# A nanobody against an RnfH family protein from Undibacterium

Target sequence: MDKQFMQRIKIELCYALPNASPVLIPLLVESGTKPQQVMAYLSAPQLNDVQSLLQNHSVWAVFGKKKNADYCLLEGDRLELCRPLIADPMSARRLRAKREHKSGKM

Starting nanobody: QVQLVESGGGSVQAGGSLRLSCAASGSTSNIHSMGWFRQAPGKEREGVAALIVKADMTYYADSVKGRFTVSLDNAKNTVYLQMNSLKPEDTALYYCAAELRRYGPGTYPTFEKYWGQGTQVTVSA

The site on the RnfH protein comprised an N-terminal loop (Phe5, Met6), strand residues (Arg8, Lys10, Pro26 to Leu28, Glu30), and a helix with its flanking loops (Thr33, Gln37, Ala40 to Ser43). Numbering runs sequentially along each chain rather than by an antibody scheme, and all mutations were in the nanobody. The structures and binding effects described here were computed, not measured. Each trial was compared with the baseline, the best design up to that point.

## Trial 1: Arg101→Ile

Arg101, in CDR3, lay against target Tyr41 and hydrogen-bonded to its backbone. Introducing isoleucine was predicted to make binding much tighter. Ile101 gave up the hydrogen bond but kept the packing, and binder Tyr103 now also rested on Tyr41. A compact hydrophobic side chain probably suited this aromatic surface better than a flexible, charged one. This design became the baseline.

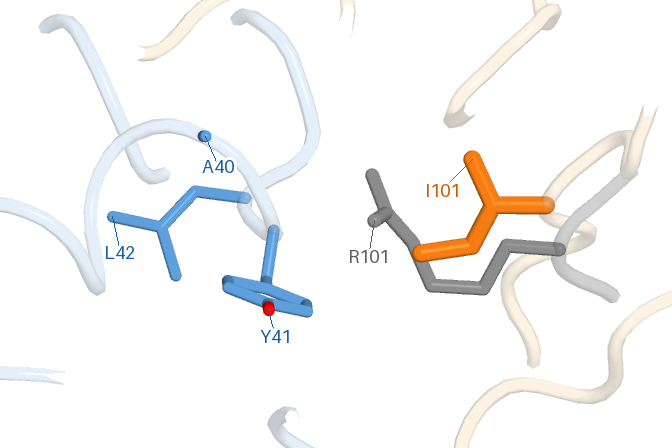
Arg101→Ile near target Ala40, Tyr41 and Leu42, with the old side chain gray, the new one orange and target residues blue. Dashes in these pictures mark polar contacts in a single prediction; the text follows the consensus of the predictions, so the two can differ.

## Trial 2: Ser33→Thr + Tyr103→His

Ser33, in CDR1, grazed target Met6. Tyr103, in CDR3, covered target Tyr41, Leu42 and Ser43, hydrogen-bonding to the backbone of the first two. The computed effect on binding was neutral, and the baseline stood. Thr33 settled against Met6, while His103 bonded to the backbone of Tyr41 and Ser43, apparently standing in for tyrosine.

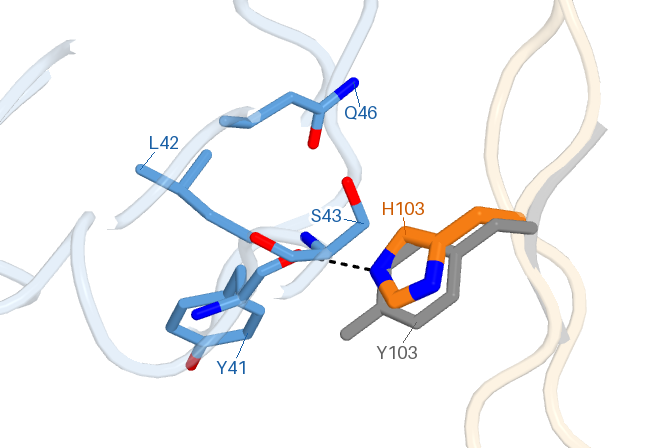
Tyr103→His with target Tyr41, Leu42, Ser43 and Gln46.

## Trial 3: Tyr103→Leu

Here Tyr103 alone was replaced, at its seat on target Tyr41 to Ser43. With leucine, the target was expected to be bound far more weakly. Leu103 reached only Ser43, both hydrogen bonds vanished, and binder Ile101 lost its hold on Tyr41. Hydrophobic bulk alone seemed inadequate against exposed backbone.

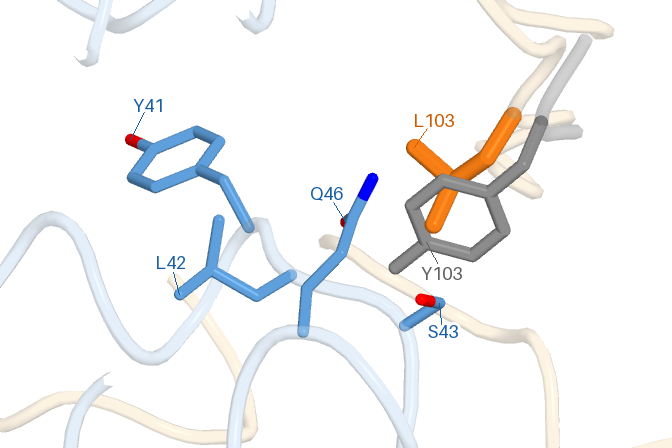
Tyr103→Leu with target Tyr41, Leu42, Ser43 and Gln46.

## Trial 4: Ser29→Phe + Tyr103→His

Ser29, in CDR1, had no lasting target contact, whereas Tyr103 bonded to the backbone of target Tyr41 and Leu42. The pair amounted to a large predicted downgrade, and the complex could not be modelled reliably. Since His103 had been tolerated in trial 2, suspicion fell on Phe29, which may have disturbed the shape of CDR1.

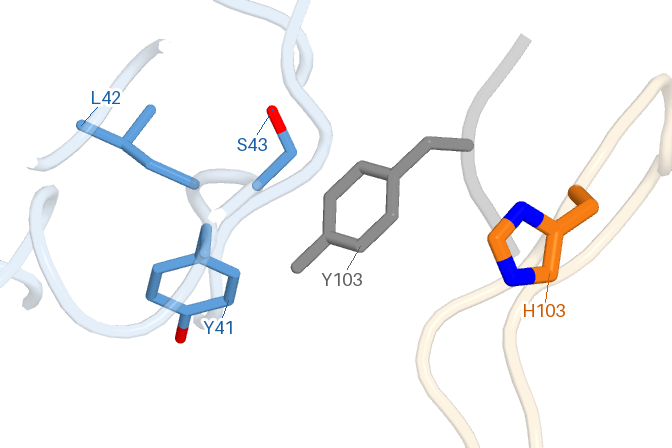
Tyr103→His, overlaid on the baseline pose, with target Tyr41, Leu42 and Ser43.

## Trial 5: Ser33→Thr + Phe111→Tyr

Ser33 brushed target Met6, and Phe111, in CDR3, lay on target Arg8 and Leu28. Adding these mutations was predicted to make little difference, so neither was kept. Thr33 made only glancing contacts. Tyr111 preserved the ring's packing and added a hydrogen bond to the Leu28 backbone, but binder Lys54 and Met57 lost contact with target Ala40 and Thr33, respectively. Gains and losses may have cancelled.

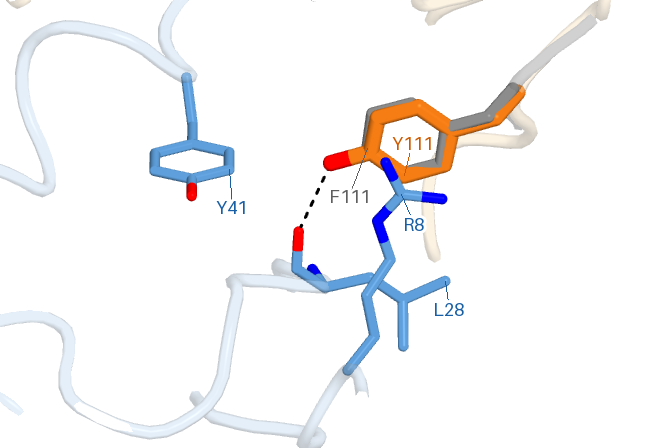
Phe111→Tyr with target Arg8, Leu28 and Tyr41.

## Trial 6: Tyr103→His

Tyr103, spanning target Tyr41 to Ser43, was now exchanged for histidine alone. The modelled effect was neutral, leaving the baseline unchanged. His103 packed against Leu42 and Ser43 and bonded to the backbone of Tyr41 and Ser43. Like tyrosine, it offers a flat ring with a hydrogen-bond donor, which plausibly made the two interchangeable.

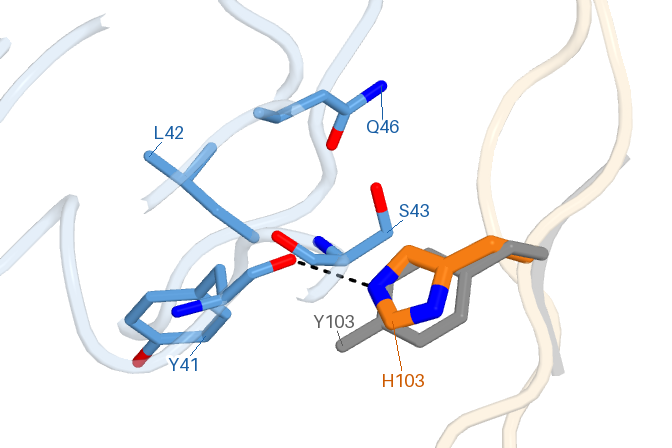
Tyr103→His with target Tyr41, Leu42, Ser43 and Gln46.

## Trial 7: Ala50→Gly + Tyr103→Lys

Ala50, in CDR2, sat against target Phe5 and Met6, while Tyr103 held target Tyr41 to Ser43. After these mutations, binding was expected to be much weaker. Gly50, lacking the methyl group, scarcely reached its partners. Lys103 only skimmed Tyr41, which binder Ile101 also released. Two patches were thinned at once, so the blame could not be divided.

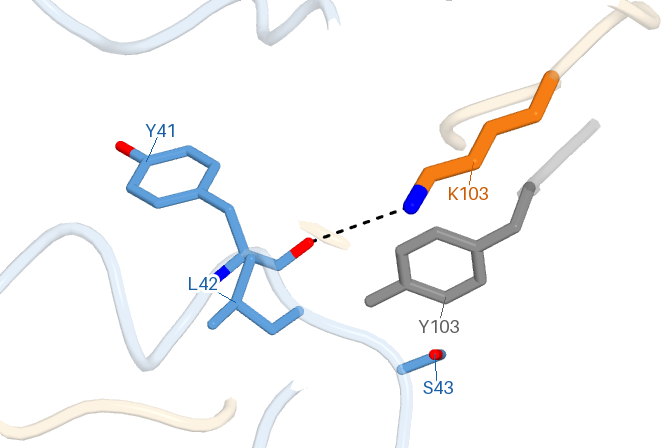
Tyr103→Lys with target Tyr41, Leu42 and Ser43.

## Trial 8: Glu99→Ser + Phe111→Leu

Glu99, in CDR3, formed a salt bridge with target Arg8, though it also lay near the like-charged Glu30. Phe111 rested on Arg8 and Leu28. Together the mutations were a major predicted downgrade. Ser99 made no steady contact, and Leu111 kept Arg8 but lost Leu28. Any relief from repulsion by Glu30 apparently failed to cover these losses.

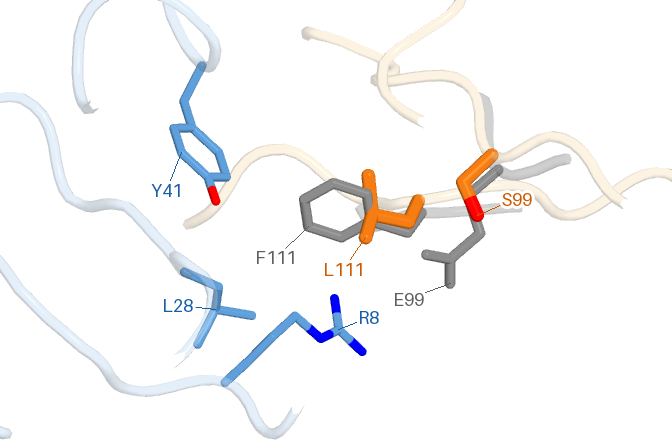
Glu99→Ser + Phe111→Leu with target Arg8, Leu28 and Tyr41.

## Trial 9: Tyr103→His + Gly104→Tyr

Tyr103 gripped target Tyr41 to Ser43, while its neighbour Gly104 had no persistent target contact. Adding this pair was predicted to tighten binding. His103 made the same contacts as in trial 6, where it had been neutral, which pointed to Tyr104 as the source of the gain. Yet Tyr104 did not steadily touch the target, so the contacts left the result unexplained. Replacing glycine may have stiffened CDR3. Both mutations joined Ile101 in the new baseline.

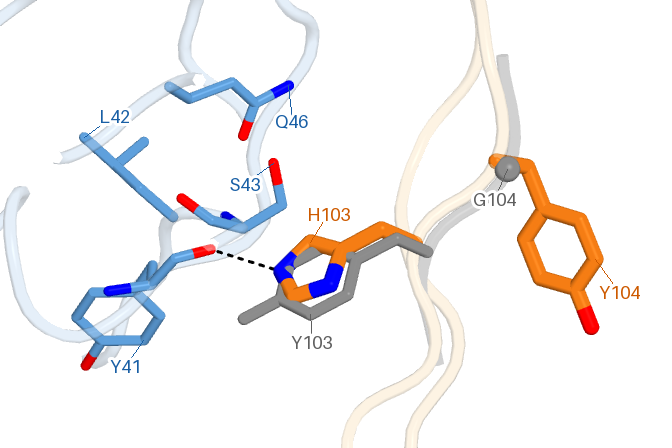
Tyr103→His + Gly104→Tyr with target Tyr41, Leu42, Ser43 and Gln46.

## Trial 10: Ala55→Lys

Ala55, in CDR2, lightly touched target Ala40. The computed effect of lysine on binding was a large reduction. Lys55 nevertheless formed a salt bridge with target Glu30, hydrogen-bonded to Thr33, and lay along Gln37, Ala40 and Tyr41. Meanwhile binder Lys54 lost Ala40 and Ile101 lost Tyr41. The long side chain may have bought its contacts by displacing more valuable ones.

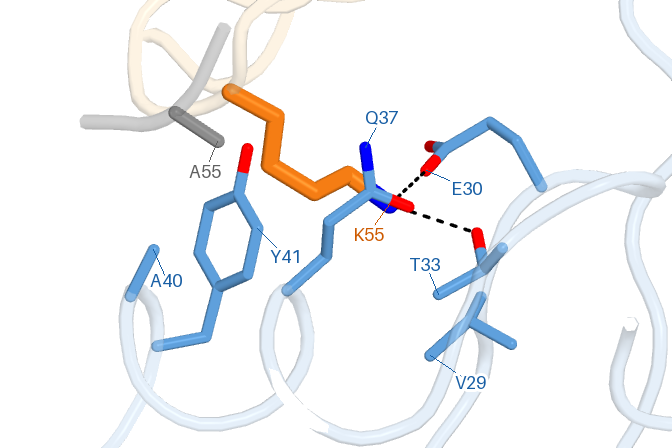
Ala55→Lys with target Val29, Glu30, Thr33, Gln37, Ala40 and Tyr41.

## Trial 11: Phe111→Leu

Phe111, lying on target Arg8 and Leu28, was this time changed alone. With leucine, the target was expected to be held far less well. Leu111 retained both partners, but binder Ile101 slipped off Tyr41, and His103 lost its Tyr41 bond and Leu42 packing. The aromatic ring probably helped position the rest of CDR3.

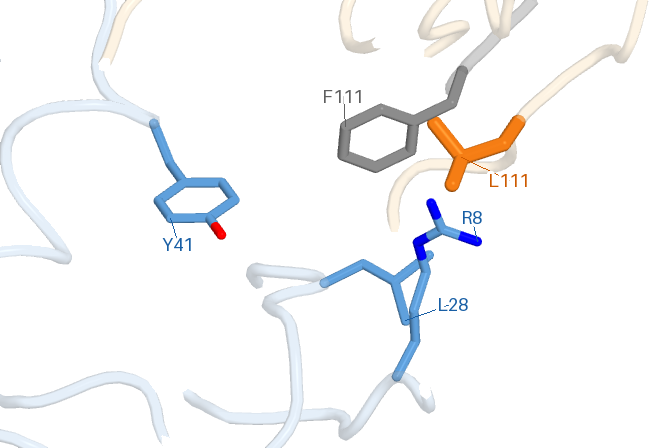
Phe111→Leu with target Arg8, Leu28 and Tyr41.

## Trial 12: His103→Thr + Phe111→Gln

His103 bonded to the backbone of target Tyr41 and Ser43, and Phe111 covered Arg8 and Leu28. The combination was a severe predicted downgrade, with no dependable binding arrangement. Removing both rings plausibly left CDR3 unanchored, although their separate shares were unknown.

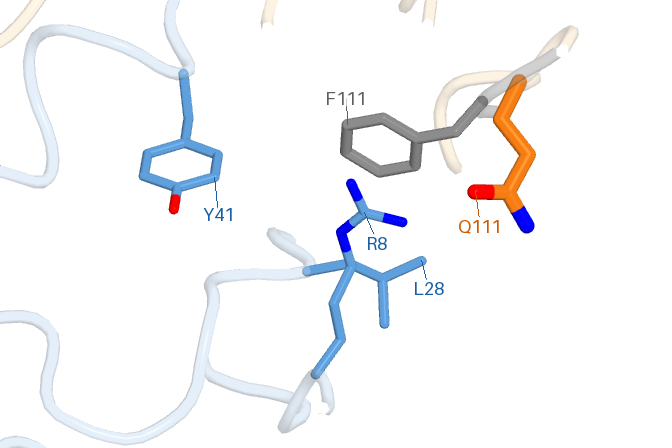
Phe111→Gln, overlaid on the baseline pose, with target Arg8, Leu28 and Tyr41.

## Trial 13: Thr107→Tyr

Thr107, in CDR3, just reached target Pro26. Introducing tyrosine was predicted to leave binding about the same, and the baseline stood. The larger ring touched Pro26 no more firmly, suggesting a peripheral position with room to spare.

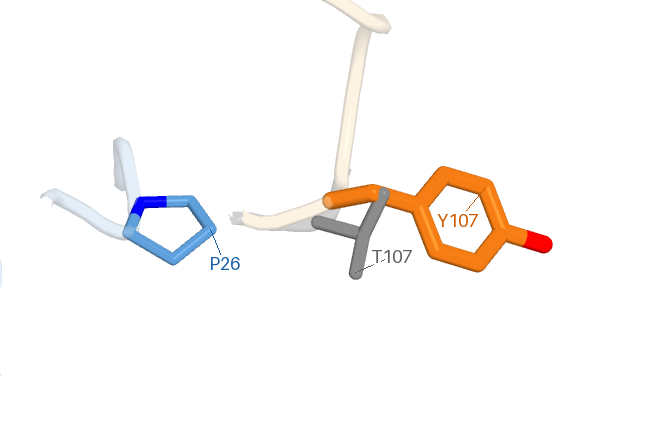
Thr107→Tyr with target Pro26.

## Trial 14: Pro109→Gly

Pro109, in CDR3, skirted target Pro26, Leu27 and Leu28. The modelled effect of glycine was neutral, and it was not adopted. Gly109 had no lasting contact, so the proline's light touch and rigidity both seemed dispensable.

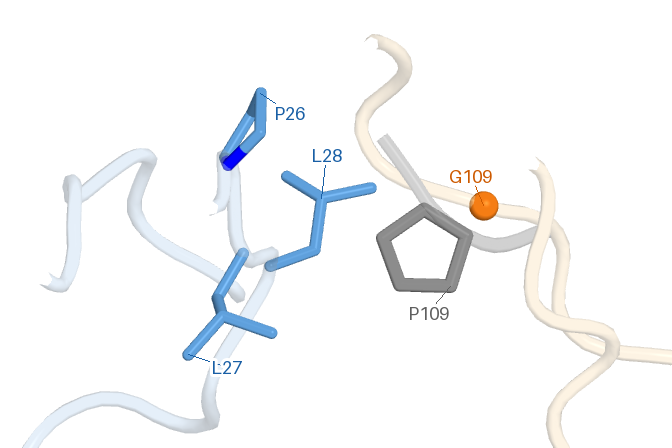
Pro109→Gly with target Pro26, Leu27 and Leu28.

## Trial 15: Ala50→Glu + Ile52→Asn

In CDR2, Ala50 nestled against target Phe5 and Met6, and Ile52 grazed Met6, Glu30, Ala40 and Tyr41. After these mutations, far weaker binding was expected, and no trustworthy model of the complex emerged. Burying a charge and an amide against largely nonpolar surface was probably costly, though neither was tested alone.

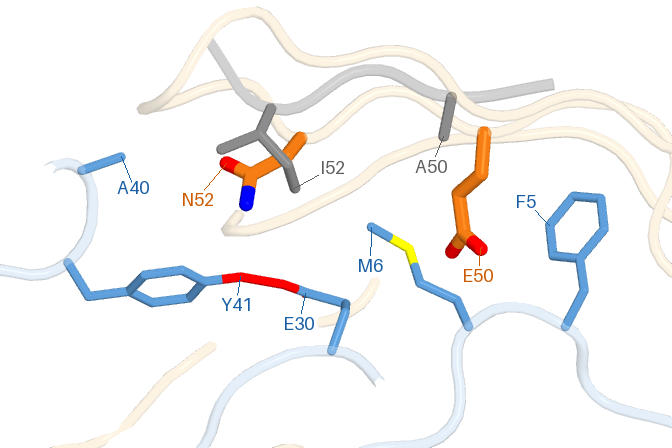
Ala50→Glu + Ile52→Asn with target Phe5, Met6, Glu30, Ala40 and Tyr41.

## Trial 16: His103→Asp

His103 leaned on target Leu42 and Ser43 and made two backbone hydrogen bonds. Aspartate proved a large predicted downgrade. Asp103 had no steady contact, and binder Lys54, Ile101 and Tyr108 each lost a packing partner. A short carboxylate offers no ring and cannot donate to backbone carbonyls, which likely explained the loss.

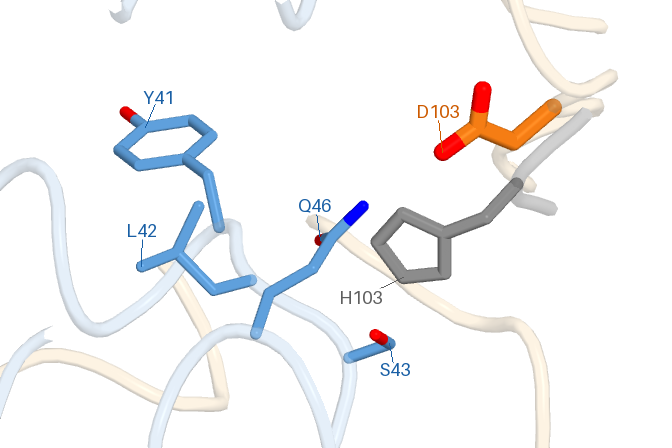
His103→Asp with target Tyr41, Leu42, Ser43 and Gln46.

## Trial 17: His103→Leu

His103, bonded to the backbone of target Tyr41 and Ser43, was exchanged for leucine. This was predicted to make binding much weaker. As in trial 3, Leu103 touched only Ser43 and binder Ile101 came away from Tyr41, again suggesting that the position needed a hydrogen-bonding ring.

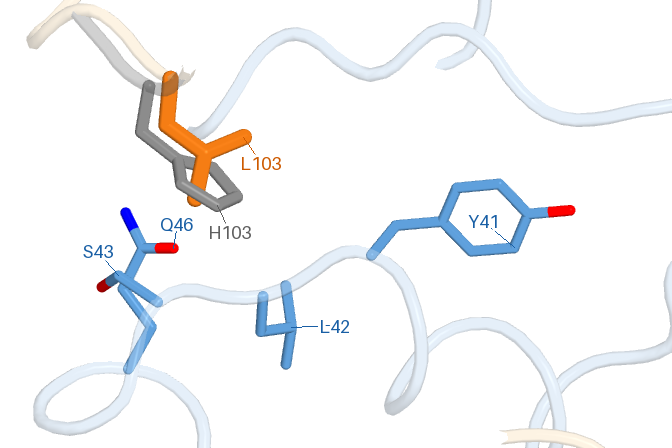
His103→Leu with target Tyr41, Leu42, Ser43 and Gln46.

## The final design

The best design was that of trial 9, Arg101→Ile + Tyr103→His + Gly104→Tyr. Its interface was modelled with confidence, and it was predicted to bind far better than the starting nanobody.

Final sequence: QVQLVESGGGSVQAGGSLRLSCAASGSTSNIHSMGWFRQAPGKEREGVAALIVKADMTYYADSVKGRFTVSLDNAKNTVYLQMNSLKPEDTALYYCAAELIRHYPGTYPTFEKYWGQGTQVTVSA

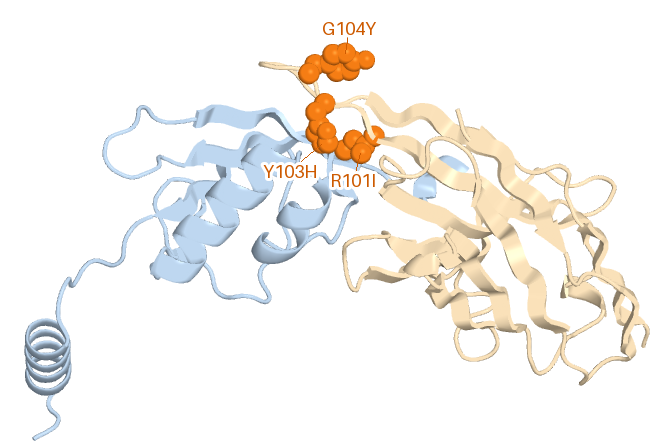
The whole final complex, with the target pale blue, the binder pale orange and the side chains that differ from the start as orange spheres.

## What this target wants

The predictions favored a CDR3 anchored on both the target's Tyr41 to Ser43 segment and its strands. Binder position 101 did best with hydrophobic isoleucine against Tyr41, a contact that disappeared in many of the weaker designs. Position 103 called for a hydrogen-bonding ring, histidine or tyrosine, and position 111 for an aromatic ring over target Arg8 and Leu28. Tyrosine at 104 appeared to help indirectly, while 107 and 109 tolerated the changes tried.

Binder Ala50 against target Phe5 and Met6, and Glu99 paired with target Arg8, seemed worth keeping, though both were changed only alongside other mutations. Tyr108, lying across target Lys10 and Pro26 to Leu28, went untested.

The predictions argued against leucine or aspartate at 103, leucine at 111 and lysine at 55, and less directly against phenylalanine at 29 and polar residues at 50 and 52. Overall, they favored preserving the packing around target Tyr41 over adding new polar contacts at its expense.